The target is small ribosomal subunit protein uS17.

Target sequence: MTADRNMRRTVVGRVVSDKMDKTIVVLVETYKTHPLYGKRMKFSKKFKAHDENNTAKVGDIVEIMETRPLSKDKRFRLVRIVEEAVIV

Starting antibody Fv, numbered sequentially along each chain: VH: QVQLVQSGAEVKKPGASVKVSCKGSGYTSLNYLTHWVRQAPGQRLEWIGEIDLLFDFLYYNQKFKGRVTLTVDISASTAYMELSSLRSEDTAVYYCARSSLIPGESDAFYVWGQGTLVTVSS VL: DVVMTQSPLSLPVTPGEPASISCRSSQSLLDSNGNNLLNWYLQKPGQSPQLLIYGASNRFSGVPDRFSGSGSGTDFTLKISRVEAEDVGVYYCMQTLHGPFTFGQGTKVEIK

A model of the two together, with the target as the first chain:
């Protein structure tokens, strides 16, 4: 029924889409050097998260937390905006 | 506010294995990376490897590949480093450390465990 | 492996005077985004290392403003504008652009 406290994982990433009502897409990217070949490799993941009040915008750095499935593809919810996007 | 608490000092014979634990908060955050570092007496710090739960990535310093295993038990909030086939030159203080992908911080080790002395002697 | 070379290895200082520590990398630490992946740590006597500077020039939270970092590419400097008694210990630079991550030899700062 309720998520176990030990199973509530969090992710910090950048909002790359806020087009859907109450839903954001959060991207995490990193580059790591291949241990044998020395070539940098890009790793990325996208997460759909529930944003009940549509508060996060594209470019914001946000924290999202694992929850029970809210829809087919949505297993996270917005916890807080860590850093607002700079609008120039 | 975050503390990493390591297991106590160990004395081992050559050829044995050691498993050092590192307990702390925040292992449920997939952006937090655990690193292991050692410092032999009078020597510089030496990076052993990292474990990245977000991307399921393990990277070992080639010097230790084949002898080291890094794991994390999320339910116990504990990271582990196991080093096998111990030699006298493996005598060192072993540290766990944490870095993150939180914006404004690079791959810097912003919190360290207190260290675990491992002594390998006959 | 990238070799990190610190100078000096021993630095006796008088309280209130400036101190400067050099760190040189055998390869550039400048990534494709223009960031220098070079960090500075202080290991006080009997303690674990603590982060001072990340990204060559950014002070970590809570670090006094008497500490500053500068440099780019292969040559980096840590400066202490006015050394205090609590600043004694061994200072290390570390690079994180190239695997494996590597540290300098350390610079022991002590009061003379």
């Amino acid at each position: 029924m309720t998520a176990d406290r030990n199973m509530r994982r969090t992710v910090v990433g950048r909002v790359v889409s806020d087009k859907m009502d109450k839903t954001i897409v959060v991207l995490v990217e990193t580059y790591k050097t291949h241990p044998l070949y020395g070539k940098r490799m890009k790793f990325s993941k996208k997460f759909k998260a529930h944003d009940e009040n549509n508060t996060a915008k594209v470019g914001d750095i946000v924290e999202i937390m694992e929850t029970r499935p809210l829809s087919k593809d949505k297993r996270f919810r917005l916890v807080r905006i860590v850093e607002e996007a700079v609008i120039v | 506010q975050v503390q990493l608490v390591q297991s106590g000092a160990e004395v081992k014979k050559p050829g044995a294995s050691v498993k050092v634990s590192c307990k702390g908060s925040g292992y449920t955050s997939l952006n937090y990376l655990t690193h292991w570092v050692r410092q032999a007496p009078g020597q510089r710090l030496e990076w052993i490897g990292e474990i990245d739960l977000l991307f399921d990535f393990l990277y070992y310093n080639q010097k230790f590949k084949g002898r080291v295993t890094l794991t994390v038990d999320i339910s116990a909030s504990t990271a582990y480093m196991e080093l096998s086939s111990l030699r006298s030159e493996d005598t060192a203080v072993y540290y766990c450390a944490r870095s993150s992908l939180i914006p404004g911080e690079s791959d810097a080790f912003y919190v360290w465990g207190q260290g675990t002395l491992v002594t390998v002697s006959s | 492996d990238v070799v990190m070379t610190q100078s000096p290895l021993s630095l006796p200082v008088t309280p209130g005077e400036p101190a400067s520590i050099s760190c040189r990398s055998s390869q550039s630490l400048l990534d494709s985004n223009g960031n220098n992946l070079l960090n500075w740590y202080l290991q006080k006597p009997g303690q674990s290392p603590q982060l001072l500077i990340y990204g060559a020039s950014n002070r970590f939270s809570g670090v006094p403003d008497r500490f500053s970092g500068s440099g780019s590419g292969t040559d980096f400097t840590l400066k202490i504008s006015r050394v205090e008694a609590e600043d004694v210990g061994v200072y290390y630079c570390m690079q994180t652009l190239h695997g494996p991550f590597t540290f300098g030899q350390g610079t022991k700062v002590e009061i003379k």

All structures and binding outcomes here are predictions from modelled interfaces, not measurements.

## Trial 1

Heavy-chain Tyr59→Ser, in CDR-H2, leaves predicted binding about the same, and the starting design remains the running best. The tyrosine only grazes target Thr33, and the serine only grazes target Pro35, so the ring appears to contribute little in this setting.

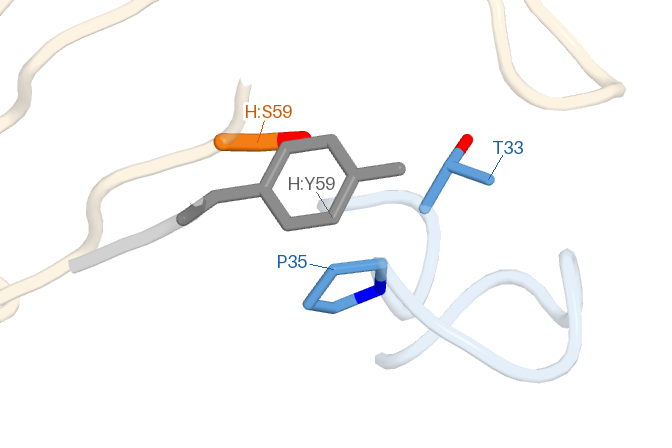
Heavy-chain Tyr59→Ser near target Thr33 and Pro35, with the old side chain gray, the new one orange and target residues blue. Each close-up shows one of several predicted models, with close polar atoms joined by dashes; the text counts only contacts that most of the models share.

## Trial 2

Heavy-chain Phe55→Leu, in CDR-H2, gives a poorer predicted binder and is discarded. The phenylalanine lies across a strand surface formed by target Val28, Thr30, Phe43, Ser44 and Lys45. The mutant cannot be placed reliably, so its contacts are unknown, but leucine may lack the broad, flat face needed to cover this patch.

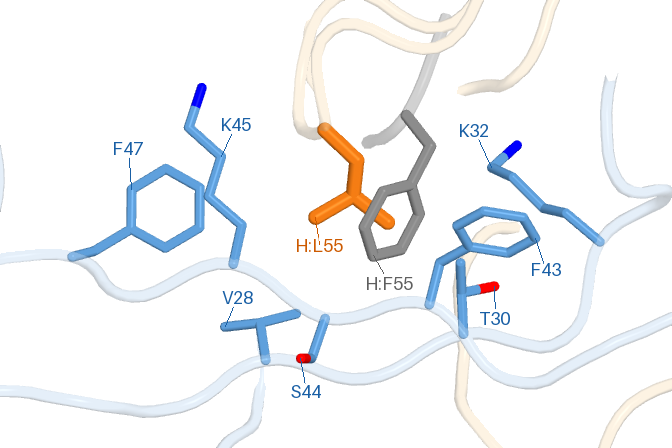
Heavy-chain Phe55→Leu with target Val28, Thr30, Phe43, Ser44 and Lys45.

## Trial 3

With heavy-chain Asn31→Thr, in CDR-H1, the design is expected to bind about as well as the running best, which stays. Asn31 touches target Val11 and Val12 and hydrogen-bonds to the Val12 backbone, whereas threonine makes no lasting contact. New CDR-H3 interactions may compensate: heavy-chain Leu101 pairs with the backbone of target Glu29, and heavy-chain Pro103 engages target Arg14 and Leu27.

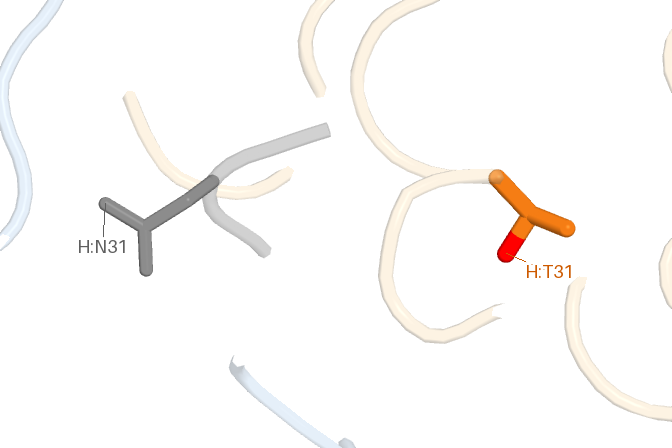
Heavy-chain Asn31→Thr, with the old binder laid onto the new pose and no target residue near enough to draw.

## Trial 4

The combination of heavy-chain Phe55→Trp and light-chain His98→Leu underperforms in silico and is dropped. Light-chain His98, in CDR-L3, has no stable target contact to lose, so suspicion falls on the tryptophan, which may be too bulky for the surface that phenylalanine covers. Neither mutation is isolated, however, and the mutant's position on the target is uncertain.

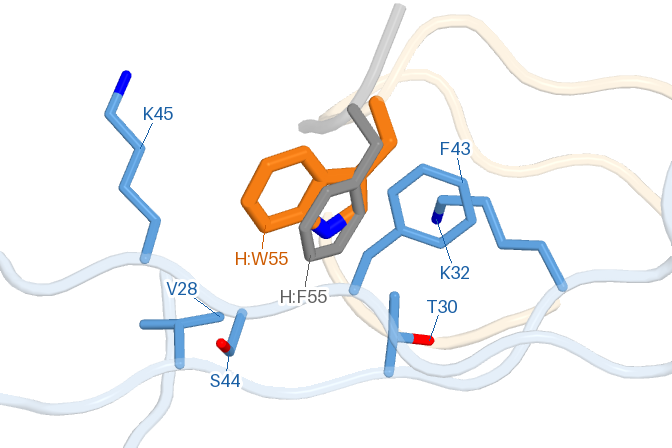
Heavy-chain Phe55→Trp with target Val28, Thr30, Lys32, Phe43, Ser44 and Lys45.

## Trial 5

Heavy-chain Thr28→Tyr, in CDR-H1, gives a better predicted binder, which becomes the running best. Both residues make the same backbone-to-backbone hydrogen bond with target Thr10. The gains lie nearby, where heavy-chain Tyr27 now meets target Arg8 and Met65 and heavy-chain Leu30 reaches target Phe47, although heavy-chain Phe57 leaves target Lys32. The tyrosine may help indirectly, by changing how its loop sits.

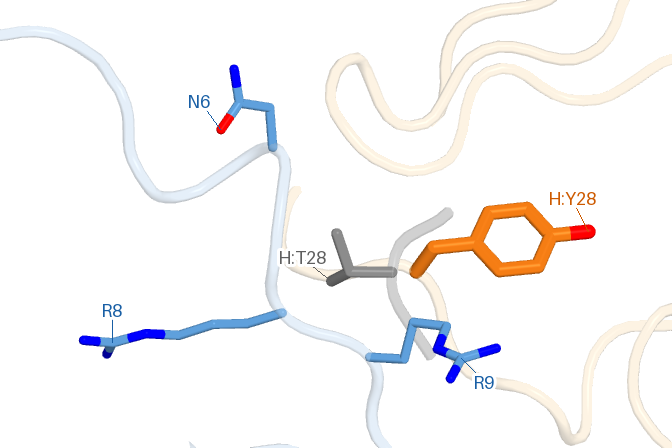
Heavy-chain Thr28→Tyr with target Asn6, Arg8 and Arg9.

## Trial 6

After heavy-chain Asp107→Trp, in CDR-H3, the design is predicted to bind worse, so aspartate stays. A salt bridge to target Arg40 gives way to packing against target Tyr31 and Arg40, and heavy-chain Glu50 loses its salt bridge to target Lys32. Aromatic contact apparently does not repay the lost charge pairing in this basic region.

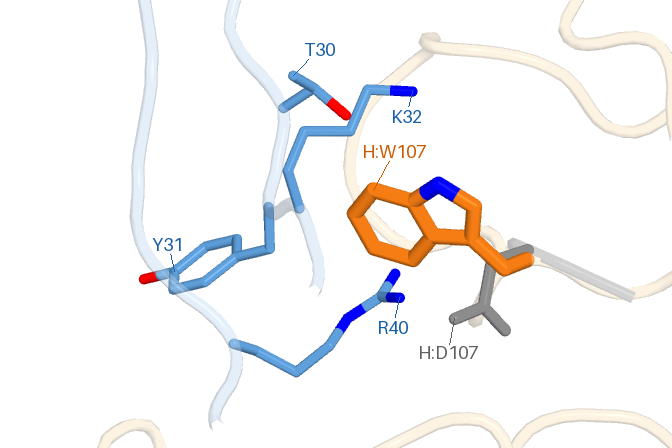
Heavy-chain Asp107→Trp with target Thr30, Tyr31, Lys32 and Arg40.

## Trial 7

With heavy-chain Leu101→Asn and Ile102→Phe, both in CDR-H3, the design is expected to be a much stronger binder and becomes the running best. Position 101 still rests against target Thr30, and position 102 against target Val12. Elsewhere, heavy-chain Glu50 gains a salt bridge to target Arg40, and heavy-chain Tyr28 and Phe57 meet target Thr10 and Lys32, respectively, while the contacts gained in trial 5 disappear. Phenylalanine may cover the nonpolar surface around Val12 more fully, but the contacts neither explain so large a gain nor separate the mutations.

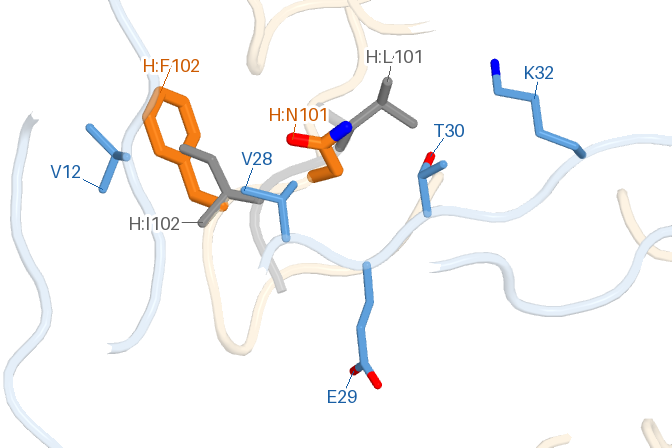
Heavy-chain Leu101→Asn and Ile102→Phe with target Val12, Val28, Glu29, Thr30 and Lys32.

## Trial 8

Heavy-chain Pro103→Phe, in CDR-H3, underperforms the running best in silico and is not kept. Proline fits against target Val12, Gly13 and Ile61, whereas the larger phenylalanine reaches only Ile61. The salt bridge from heavy-chain Glu50 to target Arg40 also goes. Proline's compact ring and restricted backbone may hold the loop close to the target's strands.

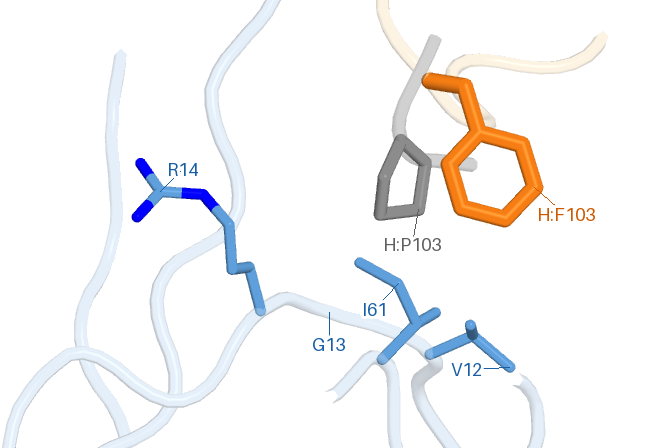
Heavy-chain Pro103→Phe with target Val12, Gly13, Arg14 and Ile61.

## Trial 9

Heavy-chain Leu30→Asp, in CDR-H1, and light-chain Phe101→Glu, in CDR-L3, together give a far poorer predicted binder and are discarded. The aspartate adds a salt bridge to target Arg9 and keeps the backbone bond to target Thr10, but loses leucine's contact with target Val11. The glutamate replaces packing against target Arg40 with a salt bridge. These ion pairs may not offset the lost nonpolar contact and the cost of stripping water from the acids, though each mutation's share is unknown.

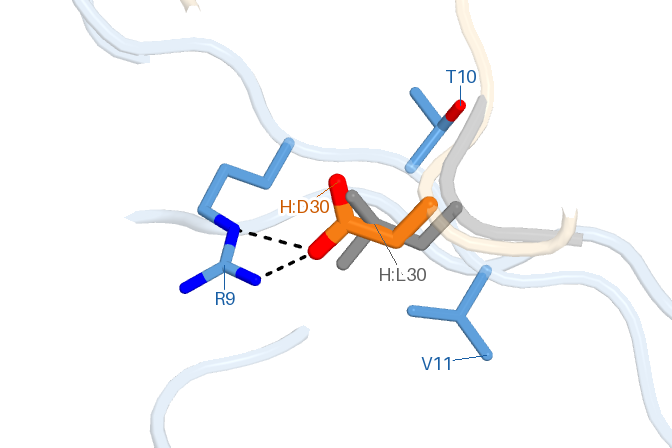
Heavy-chain Leu30→Asp with target Arg9, Thr10 and Val11.

## Trial 10

A design carrying heavy-chain Leu54→Asp, Tyr59→Ala and Pro103→Asn with light-chain Leu30→Val is predicted to bind much worse and is set aside. In the running best, heavy-chain Leu54, in CDR-H2, sits among target Val11, Val28 and Phe47. Heavy-chain Tyr59 and Pro103 also touch the target, while light-chain Leu30, in CDR-L1, has no steady partner. No dependable pose emerges for the mutant. A charge facing the hydrophobic patch and the loss of proline are both plausible causes.

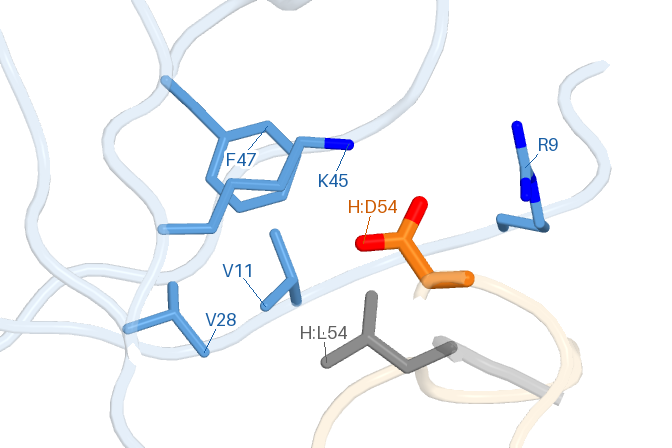
Heavy-chain Leu54→Asp with target Arg9, Val11, Val28, Lys45 and Phe47.

## Trial 11

Heavy-chain Leu30→Ser and Leu54→Ile, combined with light-chain Leu30→Ile and Asp31→Arg, underperform by a wide margin in silico, and none is kept. The serine hydrogen-bonds to the backbone of target Thr10 but gives up packing against target Arg9 and Val11. Heavy-chain Ile54 retains target Val11 and Phe47 but misses Val28. Light-chain position 30 still makes no stable contact, and light-chain Arg31 leans on target Tyr31 where aspartate made a hydrogen bond. Reduced hydrophobic packing would fit trials 9 and 10 as well, although the charge reversal could also matter.

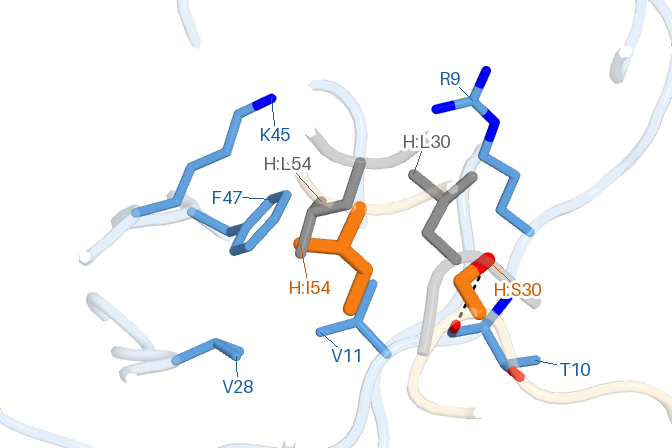
Heavy-chain Leu54→Ile and Leu30→Ser with target Arg9, Thr10, Val11, Val28, Lys45 and Phe47.

## Trial 12

Light-chain Gly99→Pro, in CDR-L3, roughly matches the running best in silico and is not adopted. Glycine's backbone hydrogen bond to target Gly38 is exchanged for packing against target Thr33, Lys39 and Arg40. Target Tyr31 gains contacts, while heavy-chain Asp52 loses its salt bridge to target Lys32. The gains and losses seem to cancel.

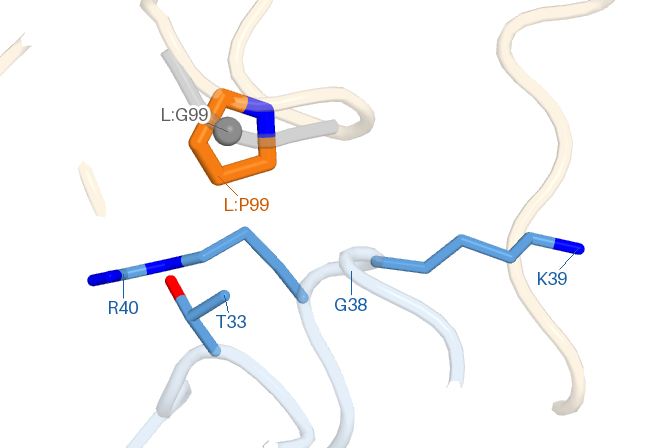
Light-chain Gly99→Pro with target Thr33, Gly38, Lys39 and Arg40.

## Trial 13

Heavy-chain Glu50→Tyr and Phe57→Ser, in CDR-H2, with light-chain His98→Thr and Phe101→Asp, give a comparable predicted binder, so the running best stands. Heavy-chain position 50 trades its salt bridge to target Arg40 for packing against target Lys32 and Thr33 and a hydrogen bond to the Thr33 backbone. The serine hydrogen-bonds to Lys32 in place of ring contact. Light-chain position 98 remains marginal, and light-chain Asp101 leaves Arg40 and only brushes Thr33. An acid is thus tolerable there in this combination, which hints that heavy-chain Leu30→Asp is the costlier mutation in trial 9.

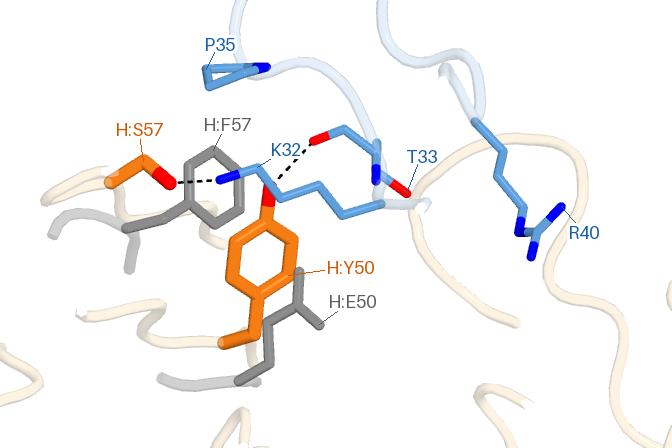
Heavy-chain Glu50→Tyr and Phe57→Ser with target Lys32, Thr33, Pro35 and Arg40.

## Trial 14

With heavy-chain Asn101→Lys and Pro103→Phe, the design is expected to be a weaker binder and is dropped. Lysine preserves the contact with target Thr30, but phenylalanine holds none of proline's contacts with target Val12, Gly13 and Ile61. Since Pro103→Phe alone lowers predicted binding in trial 8, it may suffice to explain this result.

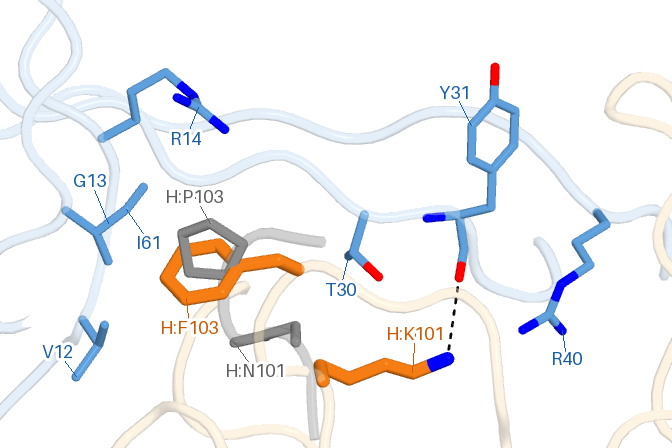
Heavy-chain Asn101→Lys and Pro103→Phe with target Val12, Gly13, Thr30 and Ile61 among the residues drawn.

## Trial 15

The combination of heavy-chain Leu33→Val, Gly104→Lys and Glu105→Ser with light-chain Gly99→Arg outperforms the running best in silico and replaces it. Previously unengaged CDR-H3 positions now reach the target: heavy-chain Lys104 lies against target Val88, and heavy-chain Ser105 touches target Tyr31 and hydrogen-bonds to target Arg40. Heavy-chain position 33, in CDR-H1, still only skims target Lys32. Light-chain Arg99 swaps glycine's bond to target Gly38 for one to the backbone of target Thr33, though it brings a like charge close to Lys32.

The pose also shifts. Heavy-chain Tyr27 regains target Arg8 and Met65, while heavy-chain Glu50 loses its salt bridge to Arg40. The wider reach of CDR-H3 may underlie the gain, but no single mutation can be credited.

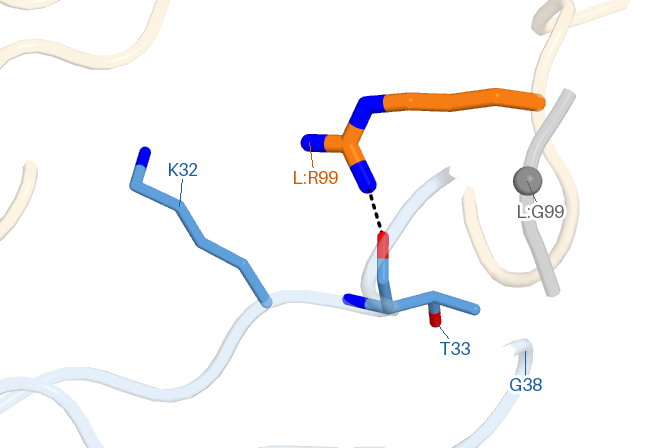
Light-chain Gly99→Arg with target Lys32, Thr33 and Gly38.

## The overall best design

The design from trial 15 is the overall best and is predicted to bind far better than the start, with a confidently modelled interface. It carries heavy-chain Thr28→Tyr, Leu33→Val, Leu101→Asn, Ile102→Phe, Gly104→Lys and Glu105→Ser, together with light-chain Gly99→Arg.

Final sequence: VH: QVQLVQSGAEVKKPGASVKVSCKGSGYYSLNYVTHWVRQAPGQRLEWIGEIDLLFDFLYYNQKFKGRVTLTVDISASTAYMELSSLRSEDTAVYYCARSSNFPKSSDAFYVWGQGTLVTVSS VL: DVVMTQSPLSLPVTPGEPASISCRSSQSLLDSNGNNLLNWYLQKPGQSPQLLIYGASNRFSGVPDRFSGSGSGTDFTLKISRVEAEDVGVYYCMQTLHRPFTFGQGTKVEIK

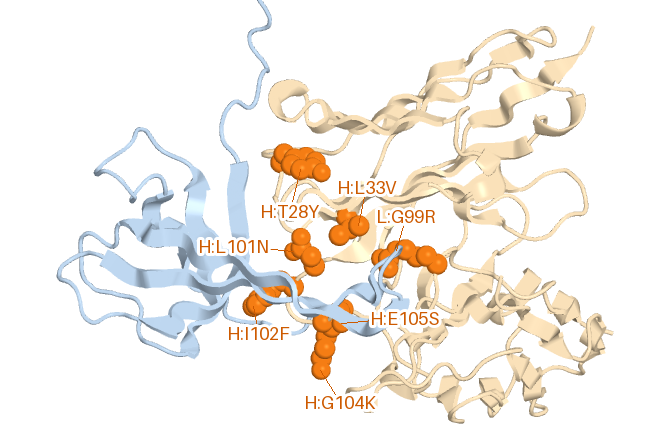
The whole final complex, with the target pale blue, the binder pale orange and side chains that differ from the start as orange spheres.

## What the predictions favor

The predictions favor nonpolar heavy-chain side chains fitted to the target's strands. Heavy-chain Leu30 covers target Arg9 and Val11, heavy-chain Leu54 covers target Val28 and Phe47, and heavy-chain Phe55 spans target Val28, Thr30 and Phe43 through Lys45. Hydrogen bonds to the backbone of target Thr10 and Val12 accompany this packing, and tyrosine is preferred to threonine at heavy-chain position 28.

In CDR-H3, the favored pattern is heavy-chain Asn101, Phe102 and Pro103, with the aromatic ring finally lying over target Val12, Gly13, Arg14, Val28 and Ile61. Heavy-chain Lys104 and a small polar Ser105, supported only as part of a group, extend the interface to target Val88, Tyr31 and Arg40. Around target Lys32 and Arg40, acidic partners such as heavy-chain Asp52 and light-chain Asp31 fit, although some salt bridges there can be exchanged for other contacts without predicted loss.

The clearest mutations to avoid are heavy-chain Phe55→Leu, Pro103→Phe and Asp107→Trp, each of which lowers predicted binding on its own. Combined mutations also argue, less directly, against polar or acidic residues at heavy-chain position 30, aspartate or isoleucine at 54, and tryptophan at 55. Overall, the predictions favor preserving close packing on the strands over trading it for extra bulk or charge.